# Editing a minibinder against a DUF465 domain-containing protein

The target is a DUF465 domain-containing protein from an Alphaproteobacteria bacterium, or possibly one domain of it. Its site is a largely helical surface where histidines and nonpolar side chains lie among charged ones.

Target sequence: MNAEREHKHLAQTDRHIAELKKDIARQWQIIEELSMGGQPLHEAISMLRLLKDHLRIMERHRQSILDELRSDRA

Starting binder: DDDDDEEEEIIFELIAALSIAARMLARVDPSLRILYKKILRKIRRIIEKINDNEEDDDDLADIIEELMYLLTQFRRLLMDKLRSRSRRR

Predicted starting complex, target first:
């Protein structure tokens, strides 16, 4: 029962990570378009840093869930 | 013991990221100030729940999911606003 709950959390976290990685790629496209248009970049770069911080946090959370699942297998 | 501390740490890091995202959104589009204030109220409520020490591991995981969902909504809005600026140059 605890293992099924942790698999649910893992699946949720993996979906968020996949979406975050797509958003990071899109954010690089936005930065490139703004740069080519000679527009200010600092907000778009700040958004990219926010997305990368969010991804790092979610990867930590994913590892925490995996550690719980490994503990259950023993 | 240590697992609860790590989940709480993740939650506070998400709250910090969400606060930055909400502030950026309110600056980029002031019409979203109401959403910004709603998010701040949700953050306060989450902090109060954690400080009361009444949350178990399932509650912490649900809080993480709620924060991730809020960040997803905010980043979509911010990215739409930034993309609109690049197209209209």
């Amino acid at each position: 029962m605890n293992a099924e709950r942790e698999h649910k959390h893992l699946a949720q976290t993996d979906r968020h990570i996949a979406e975050l990685k797509k958003d990071i790629a899109r954010q690089w496209q936005i930065i490139e378009e703004l740069s080519m248009g000679g527009q200010p970049l600092h907000e778009a770069i700040s958004m990219l840093r926010l997305l990368k911080d969010h991804l790092r946090i979610m990867e930590r959370h994913r590892q925490s869930i995996l550690d719980e699942l490994r503990s259950d297998r023993a | 013991d240590d697992d609860d501390d790590e989940e709480e740490e993740i939650i506070f890091e998400l709250i910090a990221a969400l606060s930055i995202a909400a502030r950026m959104l309110a600056r980029v589009d002031p019409s979203l100030r109401i959403l910004y204030k709603k998010i701040l109220r949700k953050i306060r409520r989450i902090i109060e729940k954690i400080n009361d020490n009444e949350e178990d591991d399932d509650d912490l995981a649900d809080i993480i999911e709620e924060l991730m969902y809020l960040l997803t909504q905010f980043r979509r809005l911010l990215m739409d606003k930034l993309r609109s600026r690049s197209r209209r140059r």

The binder meets this surface with its first and third helices. Each mutant edits the working design, the best binder so far, and is compared with it. All structures and effects here come from computation, not from experiment.

## Ile10 to Lys, Leu82 to Asp

Lysine in place of Ile10, with aspartate in place of Leu82, is computed to be unfavorable. The original side chains, on helices 1 and 3, rest against target His61 and Ala44 respectively. The mutant cannot be placed reliably. Charge may suit these packing positions poorly, but neither edit is tested alone.

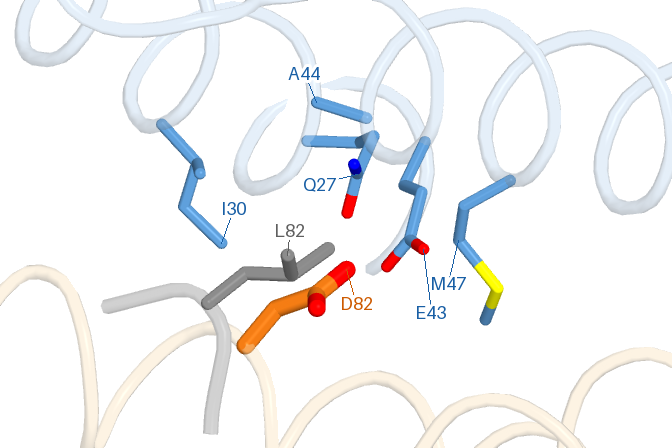
Aspartate (orange) in place of binder Leu82 (gray), with target residues including Ala44 and Met47 in blue. Each close-up shows one of several predicted models, with close polar atoms joined by dashes; the description keeps to bonds found in a majority of the models.

## Asp58 to Tyr, Glu65 to Leu

Tyrosine in place of Asp58 and leucine in place of Glu65 together give an unfavorable computed result. On helix 3, Asp58 forms a salt bridge with target Arg5, while Glu65 lies against target Gln12 and hydrogen-bonds to target His16. Losing the bridge may matter, though there is no dependable model of the mutant complex.

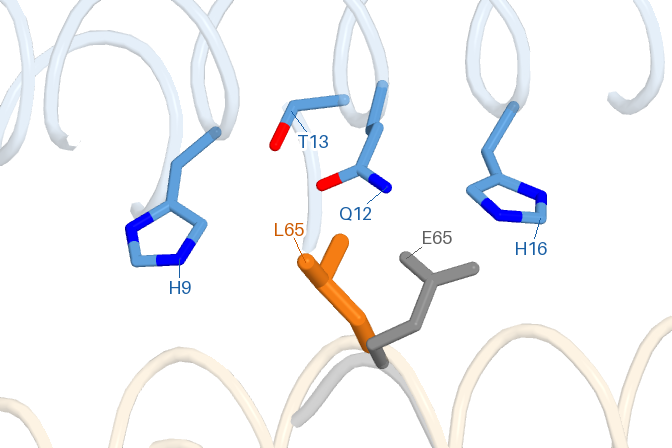
Leucine in place of binder Glu65, with target Gln12 and His16.

## Arg89 to Asn

Asparagine in place of Arg89 is computed to be neutral and is not kept. At the binder's tail, arginine only grazes target Gln39, whereas asparagine settles against it and forms a hydrogen bond. A bond between two loops may be too exposed to add much.

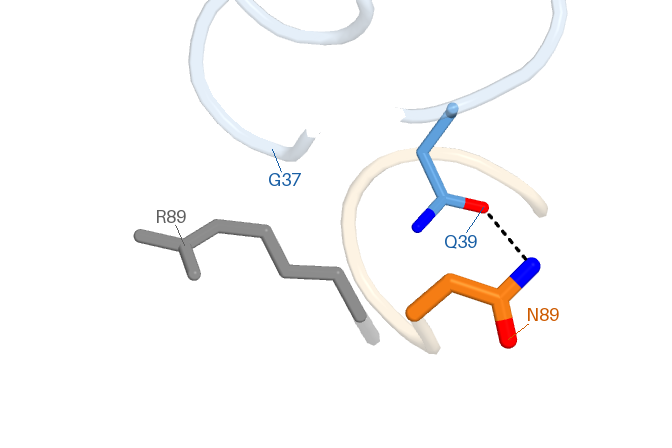
Asparagine in place of binder Arg89, with target Gly37 and Gln39.

## Glu65 to Gly, Arg83 to Asn

With glycine in place of Glu65 and asparagine in place of Arg83, the computed result hardly moves, and the working design stands. Both lie on helix 3. Glycine gives up target Gln12 and His16, while asparagine retains the contact with target Ile30. Glu65 therefore seems dispensable, at least in this pairing.

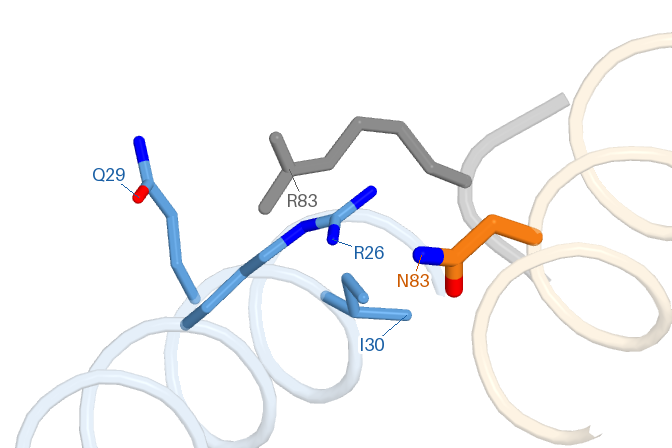
Asparagine in place of binder Arg83, with target Arg26, Gln29 and Ile30.

## Met68 to Arg

Arginine in place of Met68 is computed to be unfavorable. Methionine reaches from helix 3 to target His16 and Met58, and no trustworthy arrangement emerges with arginine. A bulky, charged group is probably hard to bury here.

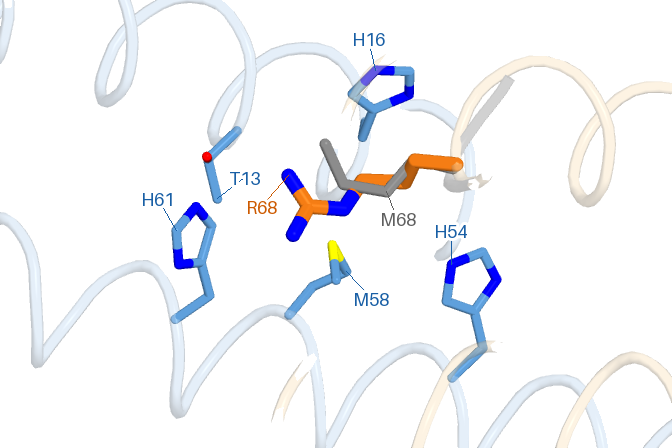
Arginine in place of binder Met68, overlaid on the earlier pose, with target His16, His54 and Met58.

## Glu65 to Lys, Arg75 to Glu

This mutant has lysine in place of Glu65 and glutamate in place of Arg75, and its computed effect is unfavorable. Both reverse a charge on helix 3. Arg75 lies along target Leu20, Met47 and Leu51 and pairs with target Asp23, which glutamate could repel. The mutant's placement is uncertain, however, and lysine near target His16 may also contribute.

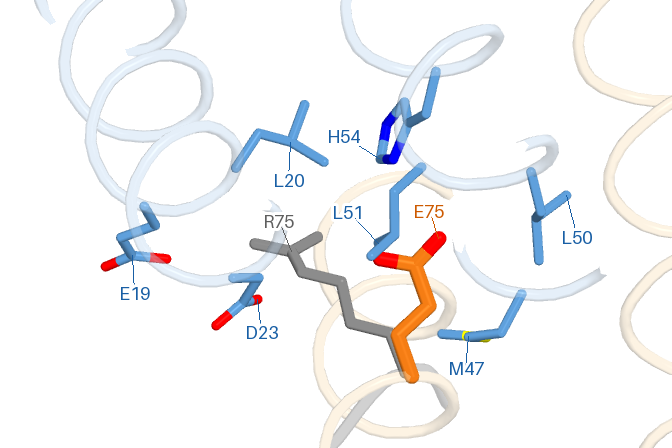
Glutamate in place of binder Arg75, overlaid on the earlier pose, with target Leu20, Asp23 and Leu51.

## Ala21 to Thr

Threonine in place of Ala21 is computed to be strongly favorable, and this mutant becomes the working design. On helix 1, alanine scarcely reaches target Leu50. Threonine sits against that leucine and hydrogen-bonds to target His54. With both a methyl and a hydroxyl group, it plausibly suits this mix of nonpolar and polar neighbors.

Other contacts shift too: binder Arg76 now meets target Asp23, while binder Met24 withdraws from target Ser46 and Met47.

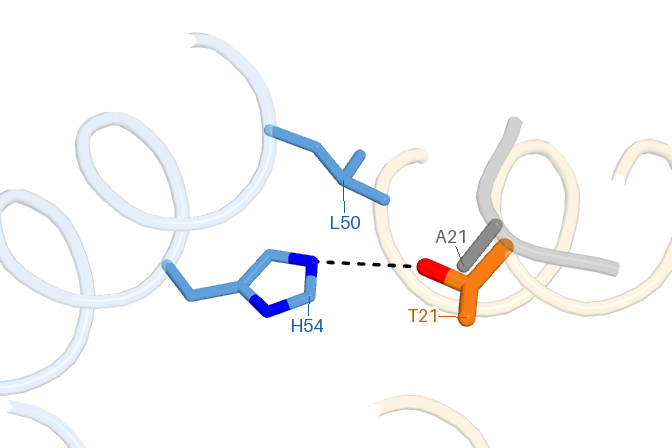
Threonine in place of binder Ala21, with target Leu50 and His54.

## Arg83 to Ser

Serine in place of Arg83 has an unfavorable computed effect. In the current working design, this arginine leans on target Ile30 and forms a salt bridge with target Glu33. Serine loses the bridge and most of the packing. The asparagine tolerated earlier keeps the Ile30 contact and has no bridge to lose in that design, which may explain the difference.

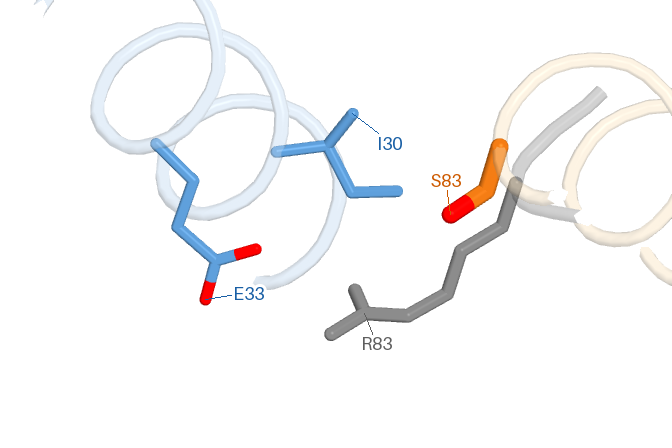
Serine in place of binder Arg83, with target Ile30 and Glu33.

## Ala17 to Val

Valine in place of Ala17 is computed to be unfavorable. Alanine, one helical turn from binder Thr21, only brushes target His54 and Ile57. Valine engages target Leu50, but Thr21 loses both that contact and its hydrogen bond to His54. The branched side chain seems to displace a more useful neighbor.

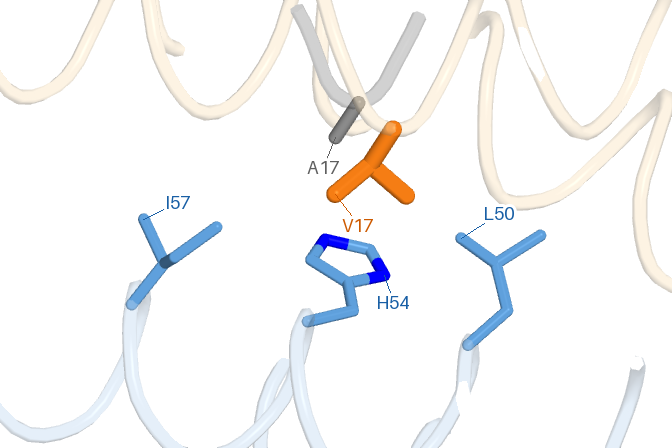
Valine in place of binder Ala17, with target Leu50, His54 and Ile57.

## Glu6 to Tyr

For tyrosine in place of Glu6, the computed outcome is unfavorable. Glutamate, early in helix 1, forms a salt bridge with target Arg60. Tyrosine instead hydrogen-bonds to that arginine's backbone and touches target Ser64. These gains apparently do not repay the lost charge pair and packing lost elsewhere.

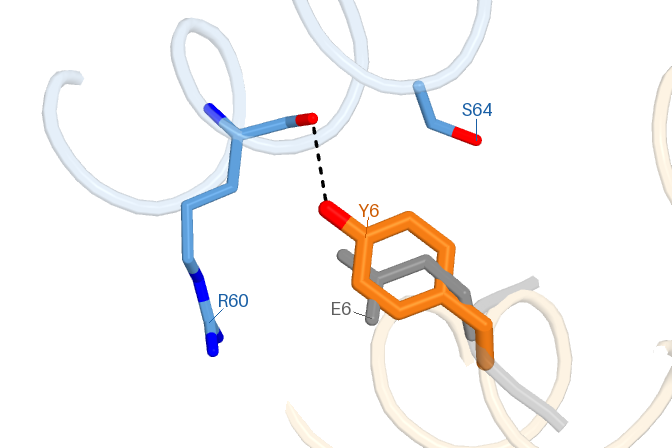
Tyrosine in place of binder Glu6, with target Arg60 and Ser64.

## Ile20 to Leu

Leucine in place of Ile20 makes little computed difference and is not carried forward. Either isomer reaches from helix 1 to target Leu50, so similar nonpolar bulk seems to serve equally, even though binder Thr21 slips off that leucine.

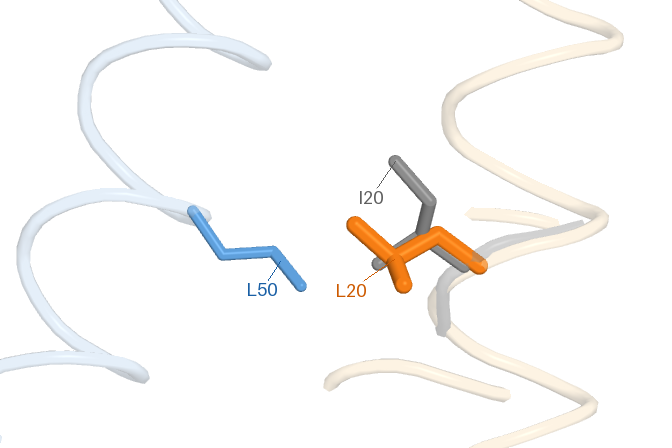
Leucine in place of binder Ile20, with target Leu50.

## Asp3 to Ser, Glu7 to Leu

Serine in place of Asp3, combined with leucine in place of Glu7, is computed to be favorable, and both join the working design. At the start of helix 1, Asp3 lies close to target Glu68, another negative charge, which neutral serine only skims. Glu7 has no consistent partner, while leucine lightly meets target His61 and Ser64. Relief of repulsion is a plausible reason, but the two contributions cannot be separated.

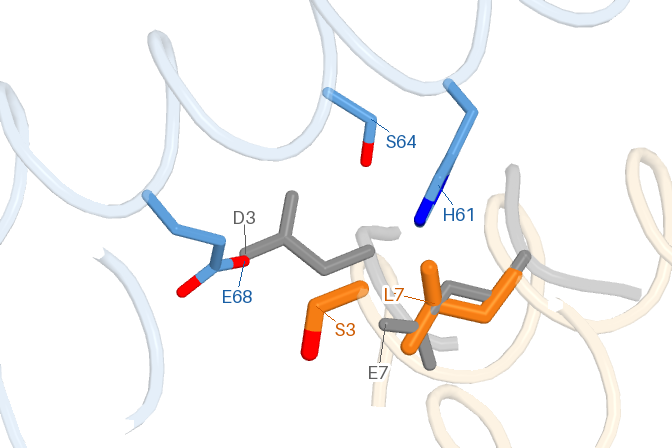
Serine in place of binder Asp3 and leucine in place of Glu7, with target His61, Ser64 and Glu68.

## Met24 to Leu, Arg85 to Met

Together, leucine in place of Met24 and methionine in place of Arg85 are computed to be unfavorable. Position 24, on helix 1, makes only glancing contact either way. On helix 3, the salt bridge from Arg85 to target Glu43 gives way to a faint touch on target Gln39. That may be the cost, although binder Thr21 and Met79 also lose packing.

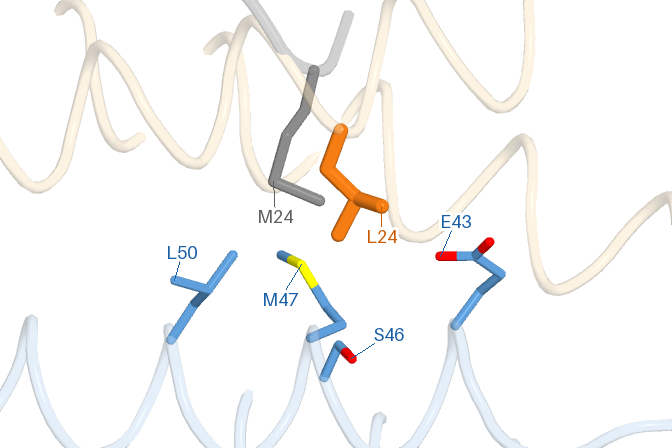
Leucine in place of binder Met24, with target Glu43 and Leu50.

## Met68 to Gln

Glutamine in place of Met68 is computed to be strongly unfavorable. Methionine nestles among target His16, Met58 and His61. Glutamine keeps the first two contacts and hydrogen-bonds to target His16 and His54, while binder Thr21 loses its hold on target Leu50 and His54. The amide may be costly to bury and may compete with threonine for the histidine.

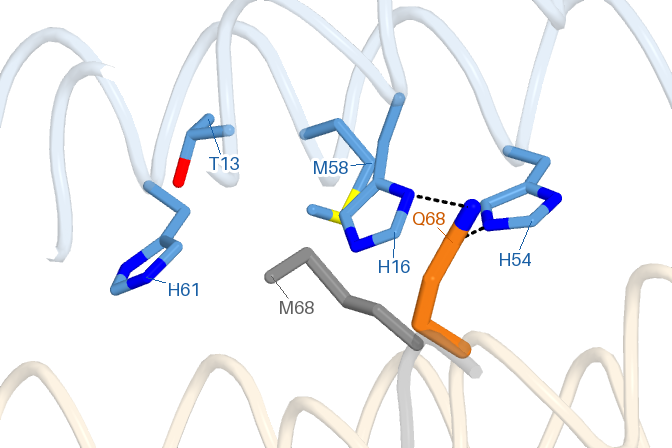
Glutamine in place of binder Met68, with target His16, His54, Met58 and His61.

## Asp56 to Pro, Met68 to Gln

With proline in place of Asp56 and glutamine in place of Met68, the computed effect is highly unfavorable. Position 56, in a binder loop, has no lasting target contact before or after. Glutamine again bonds to target His16 and His54 while the bond from binder Thr21 disappears, and proline offers no evident rescue.

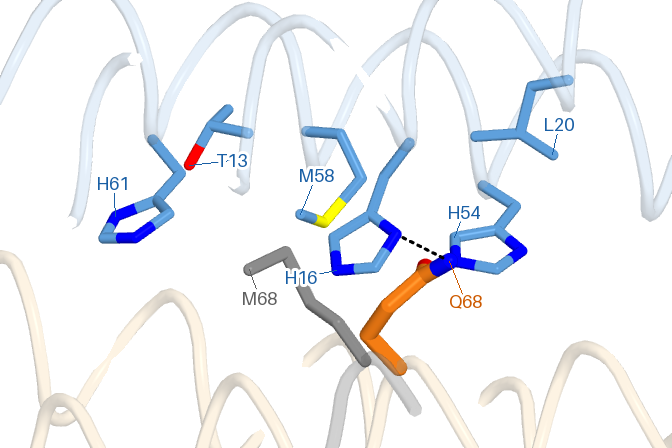
Glutamine in place of binder Met68, with target His16, Leu20, His54 and Met58.

## Met24 to Leu, Met68 to Gln

Pairing leucine in place of Met24 with glutamine in place of Met68 is computed to be very unfavorable. Leucine now fits against target Glu43 and Ser46, but target His54 again bonds to glutamine instead of binder Thr21. Extra packing at the edge apparently cannot offset the central change.

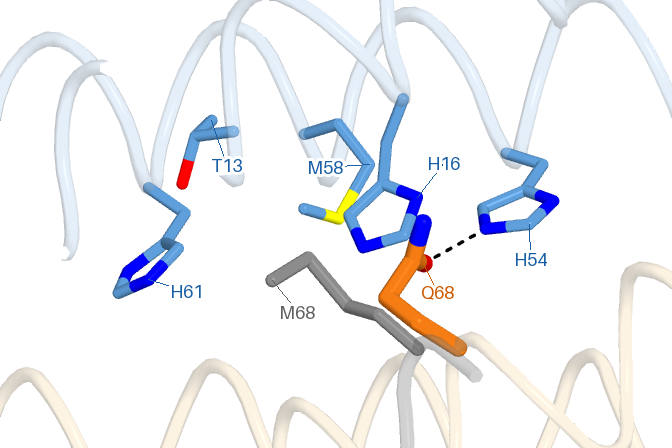
Glutamine in place of binder Met68, with target His16, His54 and Met58.

## Ile20 to Gln, Met68 to Gln

Glutamine in place of both Ile20 and Met68 is computed to be unfavorable by a wide margin, leaving the working design unchanged. Binder Gln20 presses on target Leu50, which isoleucine now only grazes. Binder Gln68 bonds to target His16 and His54, and Thr21 loses its hydrogen bond, as in every mutant carrying this glutamine.

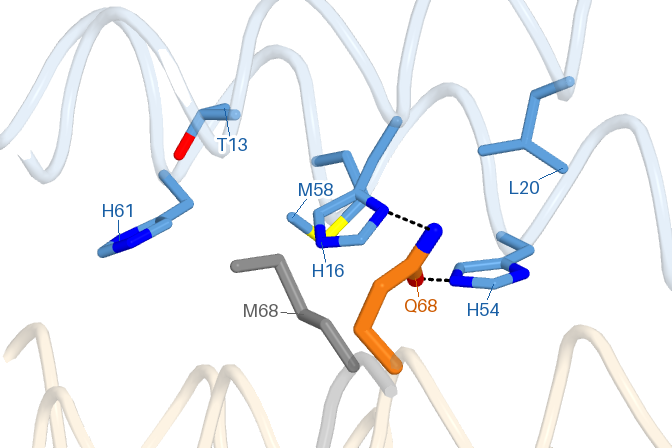
Glutamine in place of binder Met68, with target Thr13, His16, His54 and Met58.

## The resulting design

The best design carries serine in place of Asp3, leucine in place of Glu7 and threonine in place of Ala21. It is computed to be far more favorable than the start, with a confidently predicted interface.

Final binder: DDSDDELEEIIFELIAALSITARMLARVDPSLRILYKKILRKIRRIIEKINDNEEDDDDLADIIEELMYLLTQFRRLLMDKLRSRSRRR

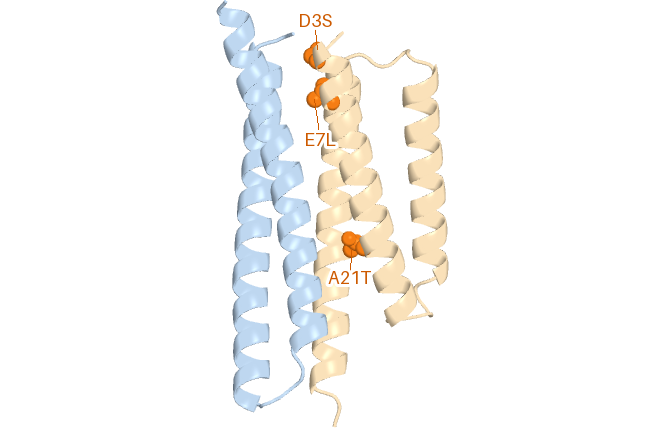
The final complex, with the target pale blue, the binder pale orange and its Ser3, Leu7 and Thr21 side chains as orange spheres.

## What this target wants

At the center, the predictions favor threonine at binder position 21, serving target Leu50 and His54, with a small alanine at 17 leaving it room. They favor nonpolar methionine at 68, among target His16, Met58 and His61. Binder Ile10, Leu14, Ile64, Leu71, Leu78, Met79 and Leu82 supply further modelled packing, though none is tested alone.

Around this core, the models favor complementary charges. Binder Glu6, Glu9 and Glu13 face target Arg60, and binder Asp58 and Asp62 face target Arg5. Binder arginines at 75 and 76 pair with target Asp23, those at 83 and 87 with target Glu33, and the one at 85 with target Glu43. Uncharged residues at binder positions 3 and 7 are favored as a pair, while 20 and 89 allow some variation.

The predictions argue against glutamine or arginine at 68, added bulk at 17, charges at nonpolar packing positions, and giving up salt bridges. A new hydrogen bond is not enough by itself, especially when it comes with the loss of an existing one.